A minibinder against the UPF0102 protein J4N31_05215

The starting design is a 94-residue minibinder that lays its β-sheet against a helix and an edge strand of the target, the UPF0102 protein J4N31_05215 from a Chloroflexota bacterium. Nothing here was measured: the structures and the effects of every edit are computed predictions.

Target sequence: MPSARSTLGTRGEALAAAHLEGLGMRIAARNYRSRYGEVDLVAHDGDTLVFVEVKTRRTSSYGTPEESVTPRKLDRLAKTAALYLQEHGLEQRPWRVDLLAIKLGKDGPSINHVRSIVERDPA

Starting binder: MISKEHLKKLGIKDSEDLLKIIDEALEELNKNYPIGEVLRIEIKGLEIAVKREEDGNVYVFIKKDENAMLAAISKDGEVEGFETQIQRPKDLNR

Backbone model:
Amino acid sequence: MPSARSTLGTRGEALAAAHLEGLGMRIAARNYRSRYGEVDLVAHDGDTLVFVEVKTRRTSSYGTPEESVTPRKLDRLAKTAALYLQEHGLEQRPWRVDLLAIKLGKDGPSINHVRSIVERDPA
Amino acid sequence: MISKEHLKKLGIKDSEDLLKIIDEALEELNKNYPIGEVLRIEIKGLEIAVKREEDGNVYVFIKKDENAMLAAISKDGEVEGFETQIQRPKDLNR
């Protein structure tokens, strides 16, 4: 059987891109991969680089935990973002990581955009 | 297409003029914009963005204040509306 994950992920990324563009952002890259991990979308929000993790699901009964990104995933996202910035000469630009949690299906389809999931006060 | 019910979720009570604006935007998009390019409209506190995408869908984004929706309109005219919320993590520090 073909995997439903590839179809679900493709749908989620299209919705995420449309949402970000609706907010005025410009998509710079999709599915950027590094040795540390992957970033689903990279976008410009004016002068700010935004690295976006997209989580897509179909069920509503267990929604809240699936919207979280683990500390390990956050670390991998941050390292991948730093590599992207280095490769493109953008180290001096402000940047952040955002989460787009997308719920598909008849049970209240929604997009929850959580800004700056990496921008917490680590110091 | 996009229904009055979708617009009521954004707090838009008098939606007839907005639906006409969206229909005109979709016509202009189809006529004058390449696939993937965004047509944007700002009117009376509403931000509207429309785009045709390679997947065959038309995407319509509507924002009023802090509330937004994204609608995906298929080739067959089916509309899937997504209630959208934009927030920062409150007390999340992990």
């Amino acid at each position: 059987m073909p995997s439903a994950r590839s179809t679900l992920g493709t749908r989620g990324e299209a919705l995420a891109a449309a949402h970000l563009e609706g907010l005025g952002m410009r998509i710079a890259a999709r599915n950027y991969r590094s040795r540390y991990g992957e970033v689903d979308l990279v976008a410009h929000d004016g002068d700010t680089l935004v690295f976006v993790e997209v989580k897509t699901r179909r069920t509503s009964s267990y929604g809240t935990p699936e919207e979280s990104v683990t500390p390990r995933k956050l670390d991998r996202l941050a390292k991948t973002a730093a590599l992207y910035l280095q490769e493109h000469g953008l180290e001096q630009r402000p940047w952040r990581v955002d989460l787009l949690a997308i719920k598909l299906g008849k049970d209240g389809p929604s997009i929850n955009h959580v800004r700056s999931i990496v921008e917490r006060d680590p110091a | 297409m996009i229904s009055k019910e979708h617009l009521k979720k954004l707090g838009i009570k008098d939606s007839e003029d907005l639906l006409k604006i969206i229909d005109e935007a979709l016509e202009e998009l189809n006529k004058n914009y390449p696939i993937g390019e965004v047509l944007r409209i700002e009117i009376k506190g509403l931000e509207i963005a429309v785009k045709r995408e390679e997947d065959g869908n038309v995407y319509v984004f509507i924002k009023k204040d802090e509330n937004a929706m994204l609608a995906a309109i298929s080739k067959d005219g089916e509309v899937e509306g997504f209630e959208t919320q934009i927030q920062r993590p409150k007390d999340l520090n992990r």

The binder's fifth strand pairs with the target's edge strand, with E83, Q85 and Q87 making backbone hydrogen bonds along the target's P109, I111, H113 and R115. Binder side chains Y59, F61, L70, F82 and I86 cover a largely nonpolar surface that includes the target's L15, A18, L23 and I111. Around the rim, the binder's K51 and E80 form salt bridges with the target's E21 and R11. Each round edits the template, the best design so far, and is compared with it.

The first round makes K44D, reversing the charge of a binder loop residue that has no stable contact with the target. The substitution is predicted to be neutral with respect to affinity. The aspartate makes no contact either, and the template keeps its lysine.

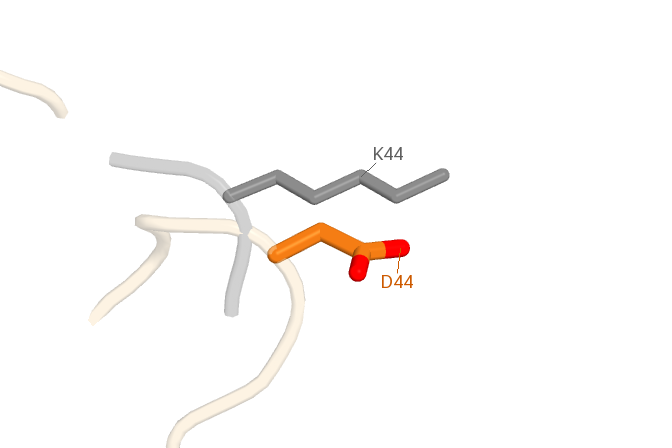
K44D, with no target residue near enough to draw; close-ups show the old side chain in gray, the new one in orange and target residues in blue. Each close-up shows one of several predicted models, with close polar atoms joined by dashes; a bond that most other predictions lack is treated as absent in the text.

Round two, E24K, reverses a charge in the binder's second helix, also off the interface. Predicted binding holds. The lysine stays clear of the target, which probably explains the indifference, and the edit is not kept.

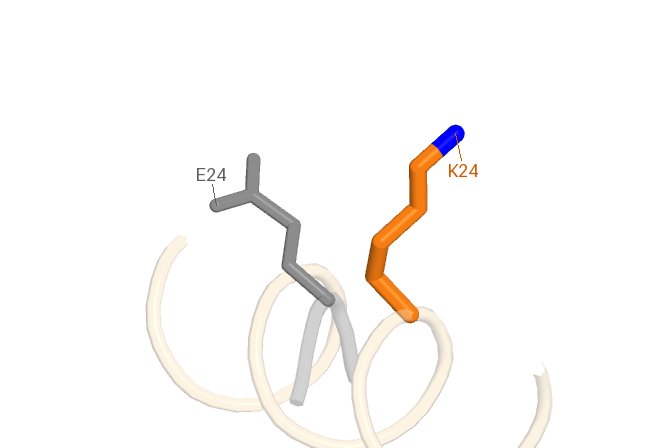
E24K, with no target residue close enough to show.

Round three tries N57L in the third strand, where the asparagine has no lasting contact. With leucine in place, the modelled binder plausibly binds about the same. L57 just grazes the target's R11, while the binder's K51 loses its packing against E21. The template is unchanged.

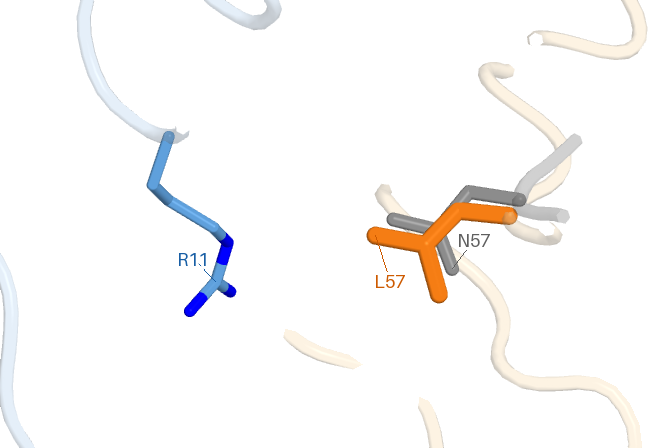
N57L beside the target's R11.

Round four combines F61L, A72T and R88P. F61 rests on the target's H19, G22 and L23, A72 makes no regular contact, and R88 brushes V114, R115 and E119. Together the substitutions sharply reduce predicted affinity and are dropped. The variant has no reliable docked position, so there are no new contacts to read. A smaller side chain at 61 could uncover the target helix, and proline could distort the end of the pairing strand, but the effects cannot be separated.

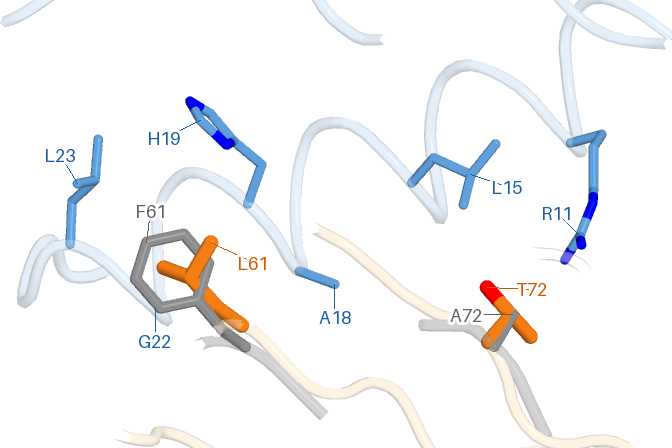
F61L and A72T laid onto the earlier design's pose, with the target's R11, L15, A18, H19, G22 and L23.

Round five makes N93A in the binder's tail, at a residue with no settled contact. Computed binding holds. Alanine also engages nothing consistently, and the template retains N93.

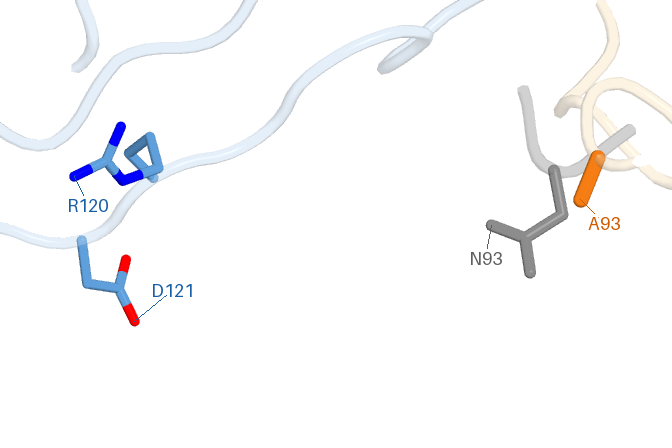
N93A with the target's R120 and D121.

Round six, R94K, changes the binder's C-terminal residue, which likewise has no fixed partner. The variant is expected to bind much as before. Lysine preserves the charge and finds no partner of its own, so R94 stays.

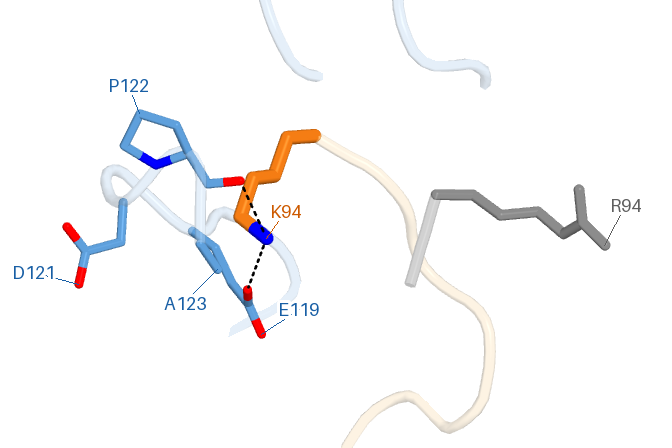
R94K, with the old binder laid onto the new pose, near the target's E119, D121, P122 and A123.

Round seven makes K90Q, removing a charge from the same tail where the lysine has no sustained contact. The substitution is neutral for predicted affinity and is set aside. Glutamine remains unengaged, suggesting that this position asks little of its side chain.

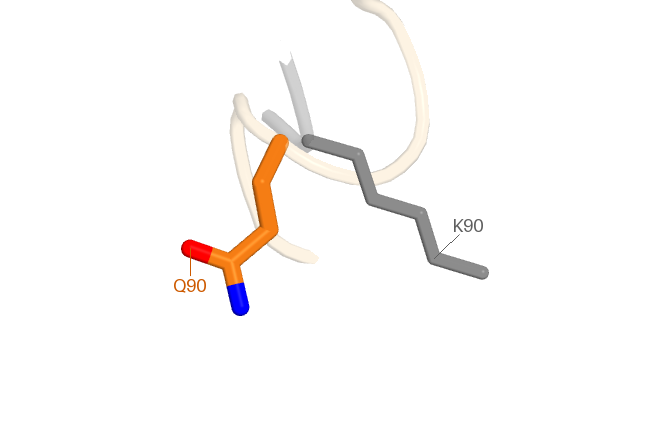
K90Q, with no target residue within drawing range.

Round eight, E53D, shortens an acidic side chain in the second strand that does not engage the target. Predicted binding improves, and this becomes the template. D53 makes no contact itself, but nearby K51 now packs against the target's A18, and the binder's R88 comes close to the like-charged R115. A small adjustment of the sheet may be responsible, though the contacts do not clearly explain the gain.

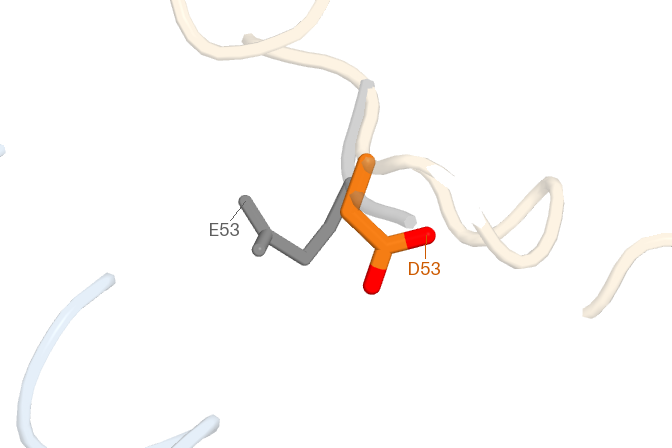
E53D, with no target residue near enough to appear.

Round nine makes F82H in the pairing strand. The phenylalanine sits among the target's L15, L104, P109, S110 and I111, between helix and sheet. With histidine there, the modelled binder plausibly binds far worse, and F82 stays. H82 reaches only P109 and I111. The binder's L70 also loses I111, and E83 loses its backbone hydrogen bond to P109. A smaller, more polar ring probably fills this greasy pocket poorly and loosens the strand pairing beside it.

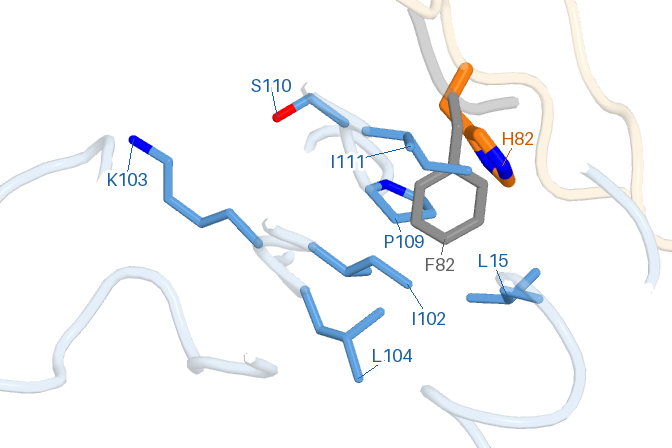
F82H among the target's L15, I102, K103, L104, P109, S110 and I111.

Round ten tries G81V next door, where the glycine only skims the target's P109. The substitution enhances predicted affinity and is carried forward. Valine skims P109 just as lightly, so added contact does not account for it. I would suspect backbone stiffening: glycine is flexible, whereas β-branched valine favors a strand and could help hold F82 in place.

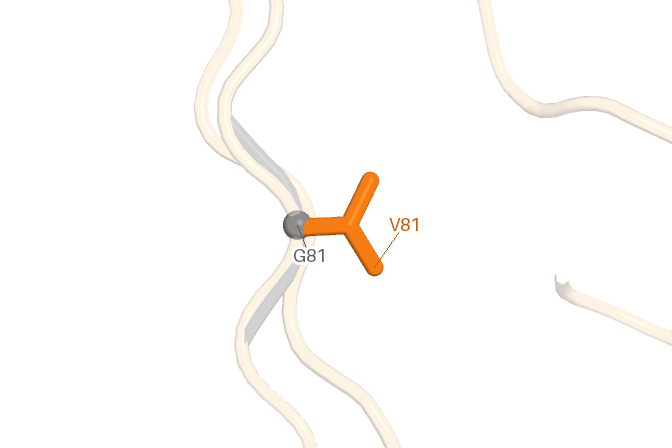
G81V, with no target residue close enough to draw.

Round eleven combines R40S, T84D and Q85V. R40 hydrogen-bonds to the target backbone at E21 and G22, T84 leans on I111, and Q85 pairs through its backbone with I111 and H113. Predicted binding worsens, and the template stands. S40 loses hold of the target, while V85 keeps the pairing and D84 keeps I111 and adds a hydrogen bond to H19. Losing the arginine's reach or placing a charge against a nonpolar surface could each outweigh that new bond.

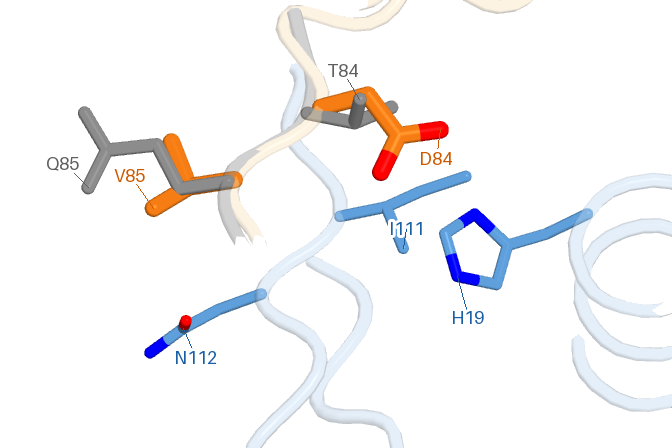
Q85V and T84D with the target's H19, I111 and N112.

Round twelve makes R40F, Q85I and I86T. R40 and Q85 have the contacts just described, and I86 nestles against the target's H19, L23, H113 and R115. This variant is expected to bind far worse and is discarded. The binder shifts on the target, F40 and T86 make no persistent contact, and I85 pairs only with H113. The binder's K51, K63 and L70 also come away from A18, L23 and I111, respectively. Giving up both rim hydrogen bonds and nonpolar packing may let it slip, though no single edit can be blamed.

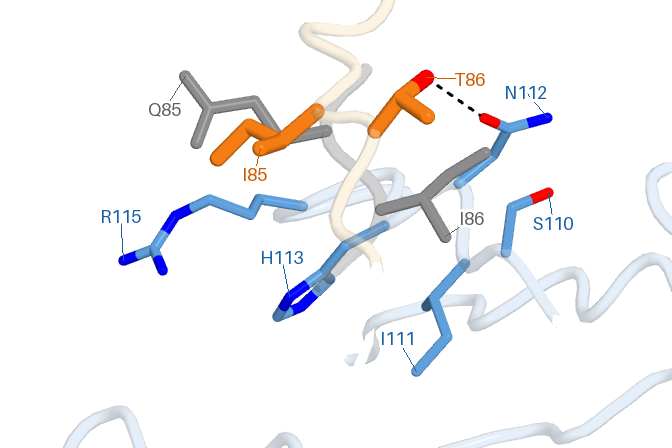
I86T and Q85I, with the old binder laid onto the new pose, beside the target's S110, I111, N112, H113 and R115.

Round thirteen combines K51R, L70M and I86T. K51 lies against the target's A18 and E21, forming its salt bridge near the like-charged R30. L70 covers L15, A18 and I111, and I86 fills its site by H19 and L23. The substitutions reduce predicted affinity and are not kept. R51 retains the salt bridge but loses A18, M70 loses I111, and T86 holds only R115. The packing thins at every edited site, and the cost may well be shared.

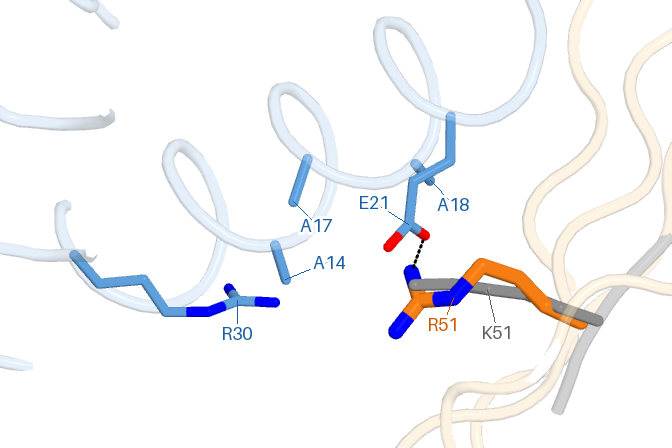
K51R with the target's A14, A17, A18, E21 and R30.

Round fourteen makes F61Y, F82L and R88K. In the current template F61 covers the target's G22 and L23, F82 fills its pocket and also reaches I102, and R88 lies near R115. Computed binding worsens greatly, so the template stays. No dependable pose emerges. Given the histidine result, losing F82 is a reasonable suspect, with leucine perhaps too small despite being nonpolar. However, the earlier variant that failed to settle also changed positions 61 and 88.

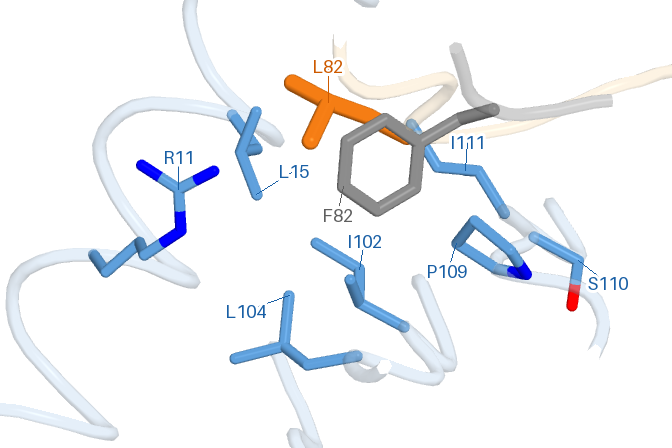
F82L laid onto the earlier design's pose, with the target's R11, L15, I102, L104, P109, S110 and I111.

Round fifteen tests I86L alone, at the residue touching the target's H19, L23, H113 and R115. With leucine, the modelled binder plausibly binds the same, and the template keeps isoleucine. L86 retains L23 and H113 while letting go of H19 and R115. Nonpolar bulk against L23 and H113 may be what matters, which fits their loss in both threonine variants, although those carried other edits.

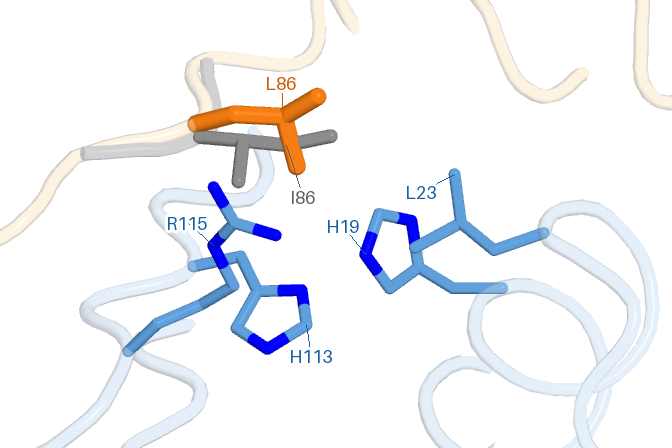
I86L with the target's H19, L23, H113 and R115.

Round sixteen combines L46V, T84V and P89Y. L46 is off the interface, T84 touches the target's I111, and P89, just beyond the pairing strand, rests on V114, S116 and I117. The substitutions enhance predicted affinity, and all three enter the template. V46 makes no contact, and V84 only brushes H19 and I111. Y89 packs against E66, V114 and I117 and adds a backbone hydrogen bond to R115, while the binder's L92 settles onto E66 and V114. Replacing proline frees a backbone NH and plausibly extends the pairing, but the valines may contribute too.

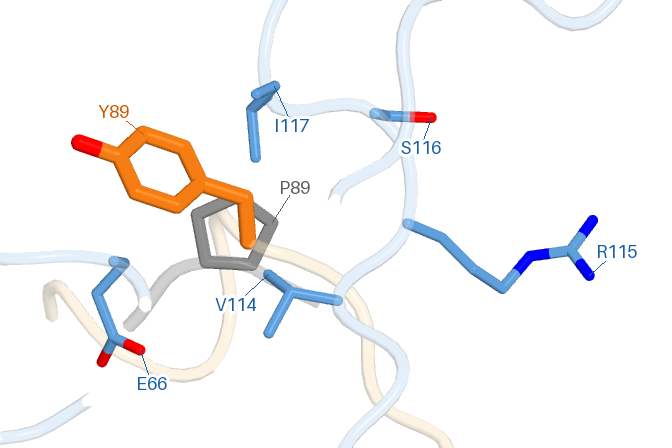
P89Y with the target's E66, V114, R115, S116 and I117.

Round seventeen makes Y89H, replacing the ring that lies on the target's E66, V114 and I117. Predicted binding holds, and Y89 remains. Histidine keeps I117 and the backbone bond to R115 but gives up E66 and V114. This suggests that the backbone bond matters more here than the tyrosine's broader packing.

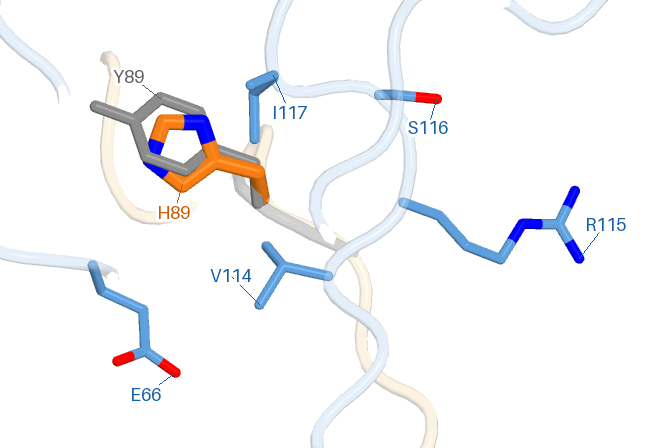
Y89H with the target's E66, V114, R115, S116 and I117.

Round eighteen tries V38T, at a loop residue resting on the target's E21. The variant is expected to bind about as well and is not adopted. Threonine, similar in shape but more polar, touches E21 only lightly, so this rim contact probably contributes little.

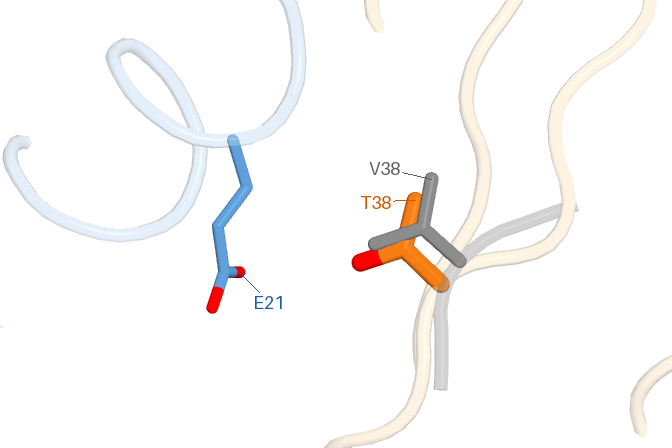
V38T beside the target's E21.

The best design overall is the one from round sixteen, carrying L46V, E53D, G81V, T84V and P89Y. It is predicted to bind far better than the starting design, with a confidently modelled interface.

Final binder: MISKEHLKKLGIKDSEDLLKIIDEALEELNKNYPIGEVLRIEIKGVEIAVKRDEDGNVYVFIKKDENAMLAAISKDGEVEVFEVQIQRYKDLNR

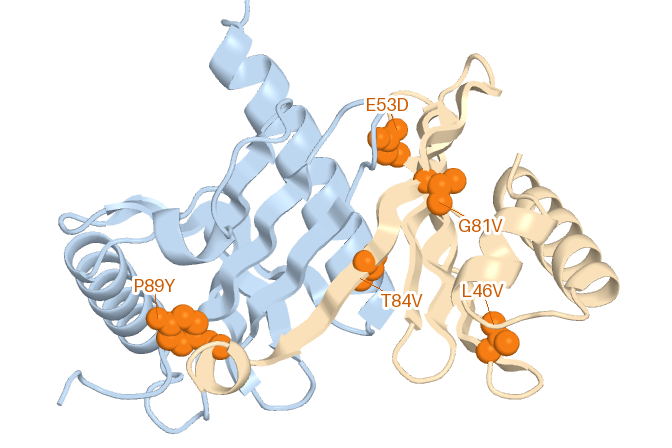
The whole final complex, with the target in pale blue, the binder in pale orange and side chains that differ from the start as orange spheres.

For this target, the predictions favor a binder strand that pairs with the edge from P109 to R115, through binder positions 83, 85 and 87 and on to a non-proline residue at 89, where tyrosine and histidine both serve. They favor valine over glycine at 81. The clearest side-chain preference is phenylalanine at 82, in the target pocket around L15, L104 and I111. Position 86 suits isoleucine or leucine against the target's L23 and H113, and the binder's Y59, F61 and L70 complete the cover over the target helix. At the rim, the best model keeps the binder's R40 and K51 on the target's E21, and E80 on R11, though none was tested alone. Aspartate at 53 is favored for reasons that remain unclear.

The predictions argue against a smaller, polar residue at 82. Less firmly, because these edits came in groups, they argue against threonine at 86, aspartate at 84, proline at 88 and replacing R40 or F61. Single edits at binder positions 24, 38, 44, 57, 90, 93 and 94 offer little predicted gain.